The target is a carboxypeptidase regulatory-like domain-containing protein from Burkholderiaceae.

Target sequence: MQYLRNVSRFAVAAALAAGLAAGATGAYAQSDGLPAARQQGDVTFVSGGVGQDESTAFQRNEPKWPLALRFTGKGGEFLADVHVRIVDGKGAEVLKTDARGPYMLVKVPPGRYTVQASYQGSDESRAVTVGAKGGAKAAFQWSAQ

Starting binder: SNHFAQFVDEIIELFEKYADDLDKFFEELLKFLREKAGDNPDHRMGAKAQADFLKSQVRRALQ

All structures and outcomes here were computed, not measured in an assay.

## Variant 1: positions 42, 45 and 53

Let's talk about p.Asp42Gln, p.Met45Arg and p.Phe53Leu, in the binder's third helix. Asp42 had rested against target Gln52, Met45 against target Glu77 and Phe78, and Phe53 against target Gly19 and Arg100. Together the mutations helped predicted binding, and this variant became the current lead.

Gln42 stayed against target Gln52, while Arg45 kept a backbone hydrogen bond to target Phe78 and added a bond to the Gly76 backbone. Leu53 settled against target Ala80 and Arg100. The extra bond or the smaller leucine may have improved the fit, but neither was tested alone.

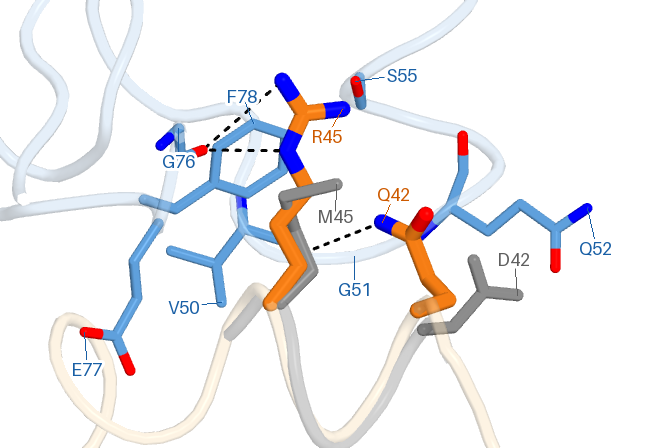
The p.Met45Arg and p.Asp42Gln sites, with old side chains gray, new ones orange, and target residues including Gln52, Gly76 and Phe78 blue. Only one of the repeated predictions is pictured each time, with dashes for its possible hydrogen bonds; some don't hold up in repeat predictions, and the text doesn't count them.

## Variant 2: positions 44, 45 and 52

Next came p.Arg44His, p.Arg45Thr and p.Asp52Tyr. Binder Arg44 had grazed target Glu77, Arg45 had bonded to target Gly76 and Phe78, and Asp52 had hydrogen-bonded to the target's Ala80 backbone and Tyr119. The set appeared to impair predicted binding severely.

No reliable pose emerged. A bulky tyrosine probably could not reproduce the short aspartate's bonds, though the other mutations may have contributed.

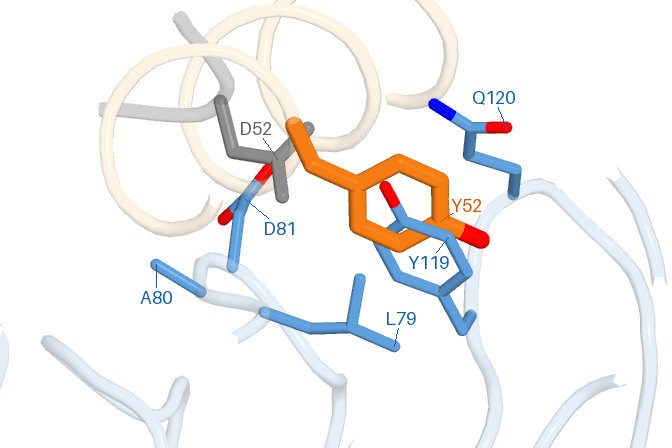
The p.Asp52Tyr site, overlaid on the earlier pose, near target Ala80 and Tyr119.

## Variant 3: positions 45, 49 and 52

Here p.Arg45Trp and p.Ala49Met accompanied p.Asp52Tyr. Between binder Arg45 and Asp52, Ala49 had nestled against target Val50, Phe78 and Leu79, bonding backbone to backbone with Phe78. The changes seemed to hurt badly in the prediction.

The binder could not be placed with confidence. Large side chains plausibly kept the two backbones too far apart to bond.

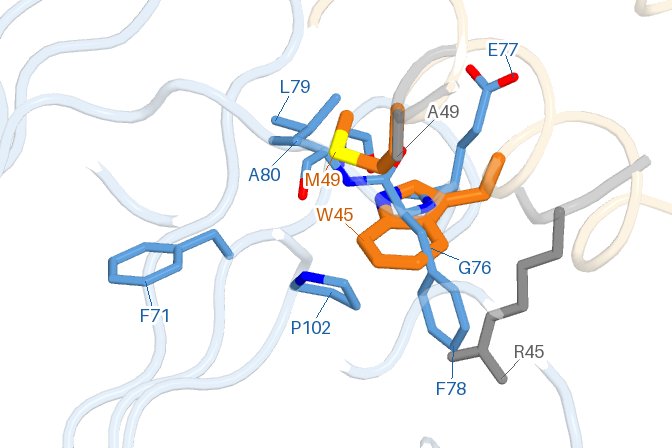
The p.Arg45Trp and p.Ala49Met sites, overlaid on the earlier pose, beside target Glu77, Phe78 and Leu79.

## Variant 4: position 44

On its own, p.Arg44Tyr replaced a binder arginine that only brushed target Glu77. The variant's predicted engagement with the target faded.

Tyr44 found no stable partner, and target Glu77 lost both its salt bridge to binder Arg34 and its contact with binder Lys48. The arginine may have helped hold that acidic side chain among the binder's positive charges.

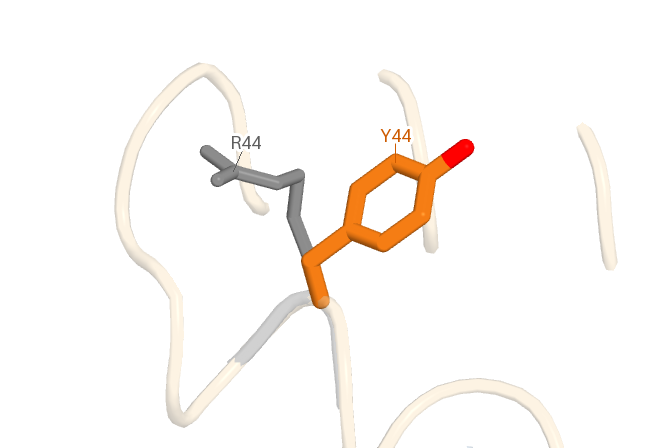
The p.Arg44Tyr site, with no target residue near enough to draw.

## Variant 5: position 16

Consider p.Glu16Asp, which shortened a first-helix residue in glancing contact with target Arg9. It left predicted binding about the same and was not kept.

Asp16 formed a salt bridge with target Arg9, but other contacts shifted: binder Phe7 gained target Leu20, while binder Phe4 lost target Ala21 and Ala24. Gains and losses may have cancelled.

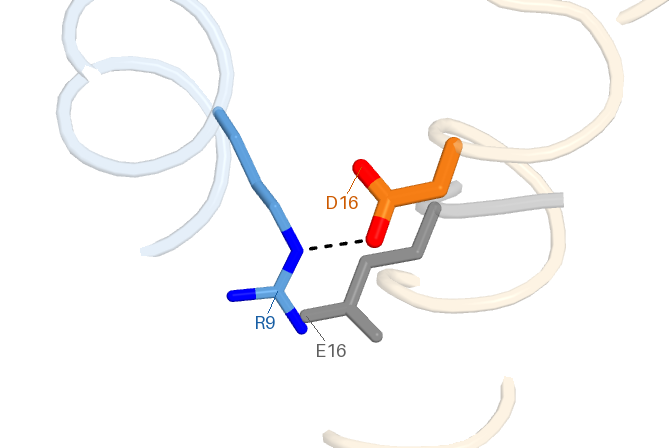
The p.Glu16Asp site beside target Arg9.

## Variant 6: positions 42, 48 and 56

This variant combined p.Gln42Glu, p.Lys48Phe and p.Ser56Asn. Binder Gln42 had met target Gln52, and Ser56 had skimmed target Asp81. Lys48 had lain against target Glu77, Leu79 and Tyr119 and bonded to the Gln145 backbone. The trio appeared to weaken modelled binding greatly.

There was no trustworthy pose to inspect. Losing lysine's charge and hydrogen bond near target Glu77 was one possible cause.

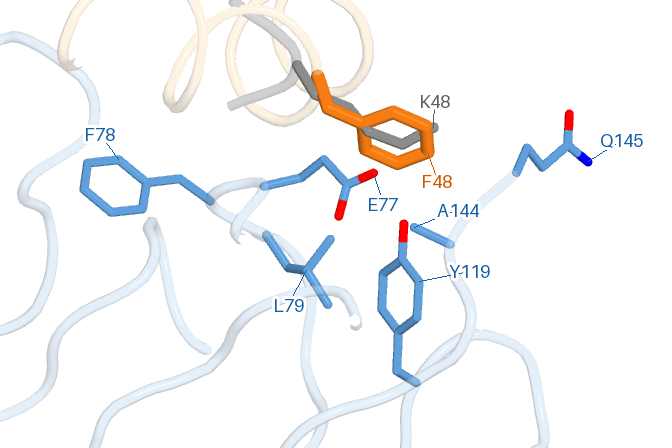
The p.Lys48Phe site with target Glu77, Leu79, Tyr119 and Gln145.

## Variant 7: positions 48, 53 and 57

The mutations were p.Lys48Ile, p.Leu53Met and p.Gln57Phe. Binder Lys48 had the contacts just described, Leu53 leaned on target Ala80 and Arg100, and Gln57 scarcely reached target Ala15 and Gly19. The changes seemed to do heavy damage to predicted binding.

The pose shifted. Phe57 covered target Ala15, Ala18 and Gly19, but Ile48 held no lasting contact, Met53 only grazed target Gly19, and binder Arg34 lost its salt bridge. Better packing on the target's helix apparently could not offset those losses.

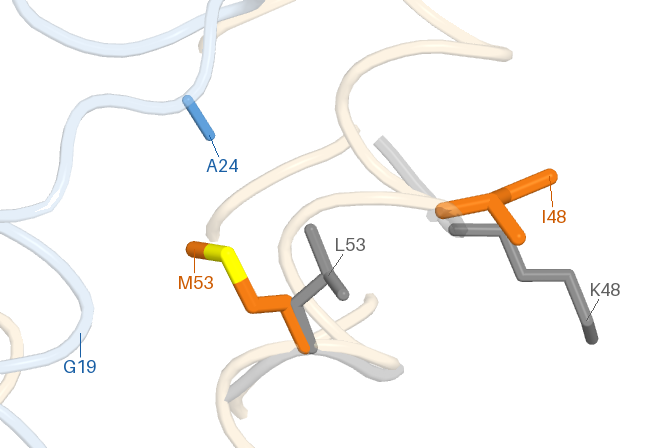
The p.Lys48Ile and p.Leu53Met sites, with the old binder laid onto the new pose, and target Gly19 and Ala24.

## Variant 8: position 46

With p.Gly46Glu, a side chain was added where the binder had only lightly met target Val50 and Phe78. Predicted engagement intensified, making this variant the current lead.

Glu46 lay against both residues and hydrogen-bonded to the target's Gly51 backbone. It probably filled unused space while offering an acceptor to a backbone amide, outweighing the loss of binder Arg45's bond to target Gly76.

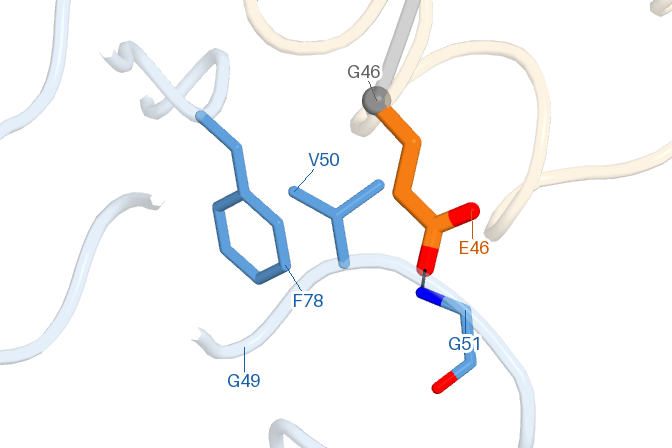
The p.Gly46Glu site with target Val50, Gly51 and Phe78.

## Variant 9: positions 46, 53 and 61

Let's turn to p.Glu46Pro, p.Leu53Val and p.Ala61Arg. Binder Glu46 had bonded to target Gly51, Leu53 had met target Ala80 and Arg100, and Ala61 had touched target Val12. The combination hurt predicted binding sharply.

Pro46 retained target Val50 but lost the hydrogen bond, Val53 hardly reached leucine's partners, and Arg61 met target Ala14. Proline and valine also suit helices poorly, which may have added to the cost.

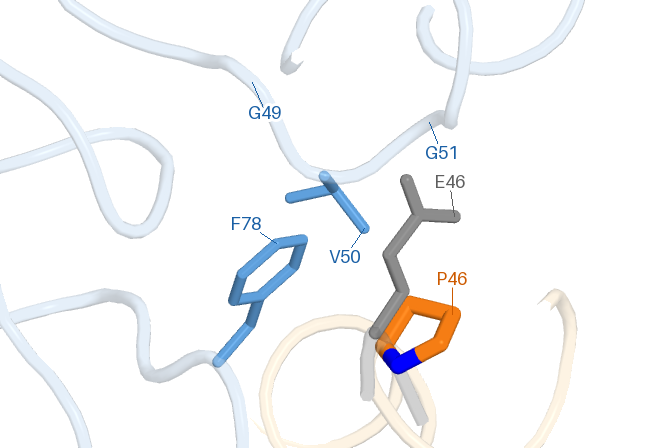
The p.Glu46Pro site with target Val50, Gly51 and Phe78.

## Variant 10: positions 45, 48 and 49

Together, p.Arg45Gln, p.Lys48Asn and p.Ala49Met altered the binder face lying along target Glu77, Phe78 and Leu79. They appeared to impair computed binding severely.

No dependable pose was found. Both variants carrying Met49 ended this way, suggesting little room beside target Phe78, although each had other mutations too.

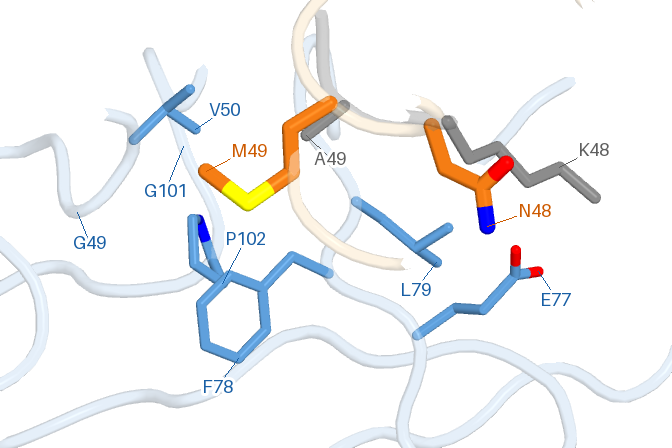
The p.Lys48Asn and p.Ala49Met sites, overlaid on the earlier pose, near target Glu77, Phe78 and Leu79.

## Variant 11: positions 8, 55 and 57

This set comprised p.Val8Thr, p.Lys55Arg and p.Gln57Arg. Binder Val8 had sat against target Ala17 and Leu20, while Lys55 brushed target Gln120 and Gln57 brushed target Ala15 and Gly19. The changes seemed to help predicted binding, and all entered the current lead.

Thr8 and Arg55 kept their predecessors' contacts, and Arg57 lay across target Ala18 and Gly19. Binder Phe4 let go of the target, while binder Asn2 bonded to the target's Leu20 backbone and binder Ala5 and Gln50 closed around that leucine. This repacking may explain the gain, which could not be assigned to one mutation.

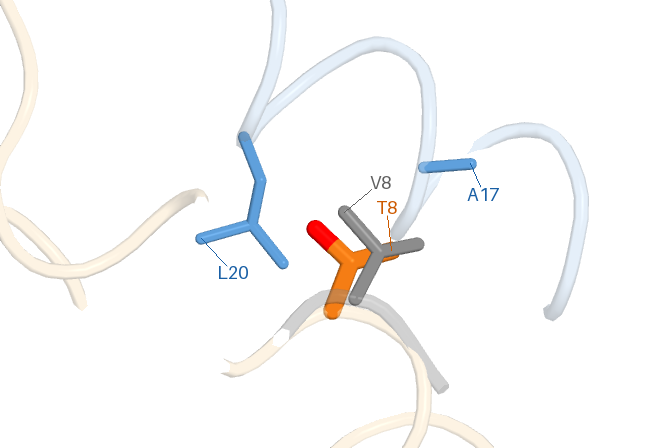
The p.Val8Thr site with target Ala17 and Leu20.

## Variant 12: position 39

The charge reversal p.Asp39Lys affected a binder loop residue with no persistent target contact. Predicted engagement remained about steady, and the mutation was left behind.

Lys39 found no partner either, so charge there probably mattered little.

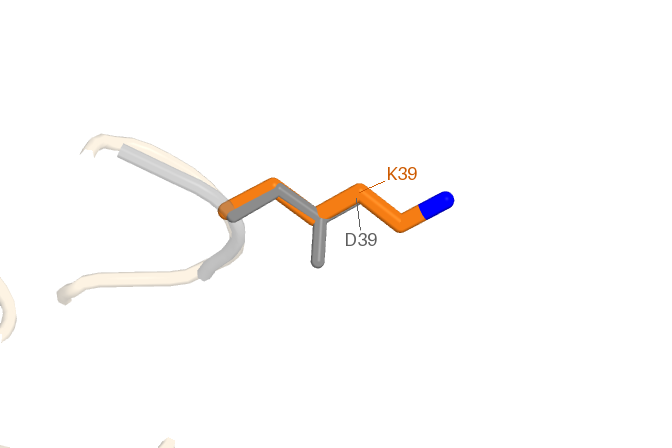
The p.Asp39Lys site, with no target residue close enough to show.

## Variant 13: position 42

Now take p.Gln42Glu alone, at the binder residue resting on target Gln52. It made little difference to predicted binding and was not adopted.

Glu42 kept that contact. This pointed to p.Lys48Phe or p.Ser56Asn as the trouble in variant 6, though the current lead had since changed.

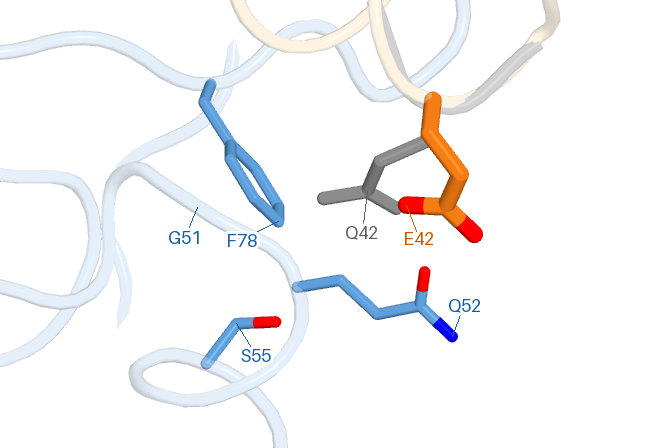
The p.Gln42Glu site with target Gly51, Gln52 and Ser55.

## Variant 14: positions 25, 53 and 62

Here p.Phe25Leu, p.Leu53Asp and p.Leu62Tyr came together. Binder Phe25 had touched target Leu16, Leu53 target Ala80 and Arg100, and Leu62 target Val12. The mutations appeared to reduce predicted binding greatly.

Tyr62 kept its partner, but Leu25 lost contact, and Asp53 only skimmed the target, forming no salt bridge with its Arg100. Binder Arg60 also came near that arginine. Lost hydrophobic packing and charge repulsion may both have contributed.

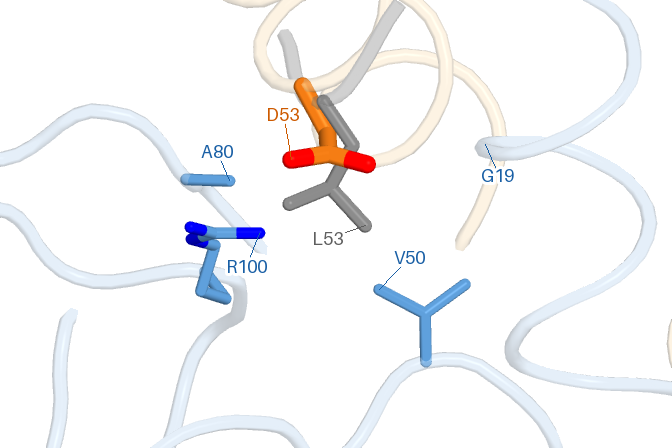
The p.Leu53Asp site with target Gly19, Ala80 and Arg100.

## Variant 15: positions 53, 55 and 57

The reversion p.Leu53Phe came with p.Arg55Gln and p.Arg57Phe. Binder Leu53 had adjoined target Ala80 and Arg100, Arg55 had grazed target Gln120, and Arg57 had covered target Ala18 and Gly19. The changes seemed to hurt modelled binding.

Phe53 traded target Ala80 for Gly19, Gln55 lost touch, and binder Asn2 lost its bond to target Leu20. Phe57 added target Ala15, apparently too little to compensate.

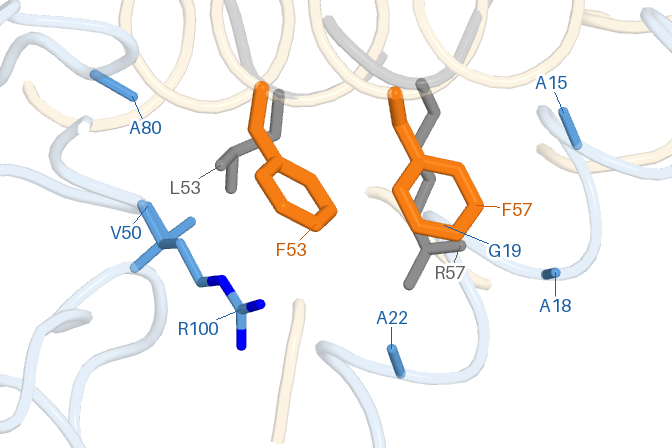
The p.Arg57Phe and p.Leu53Phe sites with target Ala15, Ala18, Gly19 and Arg100.

## Variant 16: positions 11, 20 and 53

This time p.Leu53Phe joined p.Ile11Phe and p.Asp20Gly. Binder Leu53 had its usual partners, Ile11 touched target Leu16 and Leu20, and Asp20 made a salt bridge with target Arg9. Predicted engagement faded steeply.

Phe11 retained only target Leu20, Gly20 lost the bridge, and Phe53 again gave up target Ala80. The larger drop than in variant 15 suggested a cost at binder position 11, 20 or both.

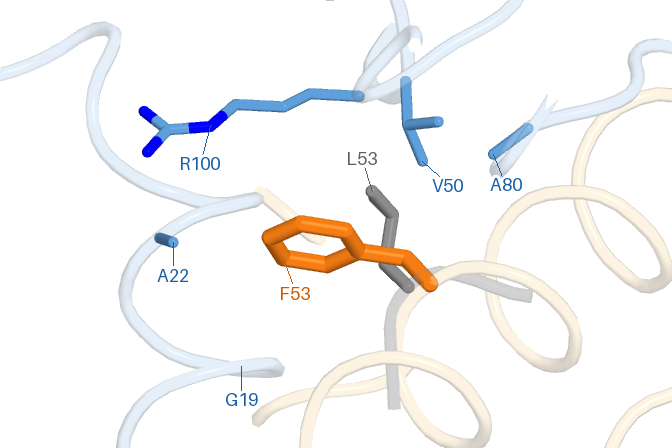
The p.Leu53Phe site with target Gly19, Ala80 and Arg100.

## The resulting design

Variant 11 was the overall best, with far better predicted binding than the start and a confidently modelled interface. It carried p.Val8Thr, p.Asp42Gln, p.Met45Arg, p.Gly46Glu, p.Phe53Leu, p.Lys55Arg and p.Gln57Arg.

Final binder: SNHFAQFTDEIIELFEKYADDLDKFFEELLKFLREKAGDNPQHRREAKAQADLLRSRVRRALQ

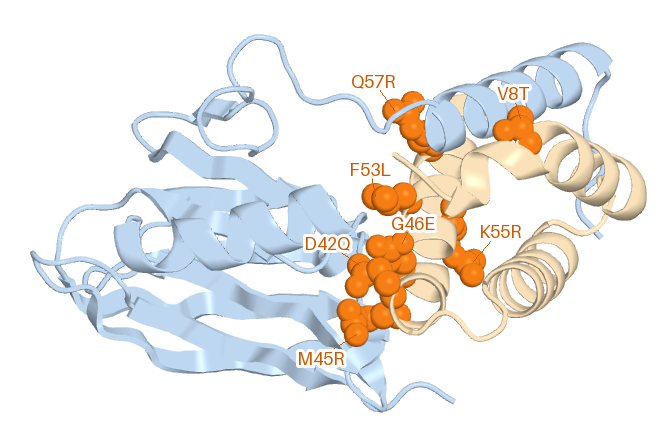
The whole final complex, with the target pale blue, the binder pale orange and side chains that differ from the start as orange spheres.

The predictions favored a third helix lying close along target residues 77 to 80. On the binder, Arg45 and a small Ala49 bonded to the target's Phe78 backbone, Lys48 lay beside target Glu77, and Asp52 bonded to target Ala80 and Tyr119. Glu46, reaching the backbone at target Gly51, was the only gain traced to a single mutation. Position 53 seemed to want a medium-sized hydrophobic residue: every variant replacing its leucine fared worse, though always alongside other mutations.

Against the target helix bearing Val12, Leu16 and Leu20, the favored design presented hydrophobic Ile11, Phe15, Phe25, Leu54, Val58 and Leu62. Salt bridges from binder Asp20 to target Arg9 and binder Arg34 to target Glu77 completed the interface, while binder positions 39 and 42 tolerated the charge changes tried.

The predictions argued against tyrosine in place of binder Arg44. Less directly, since these came in combinations, they disfavored bulk at binder positions 49 and 52, proline at 46, and removing the lysine at 48.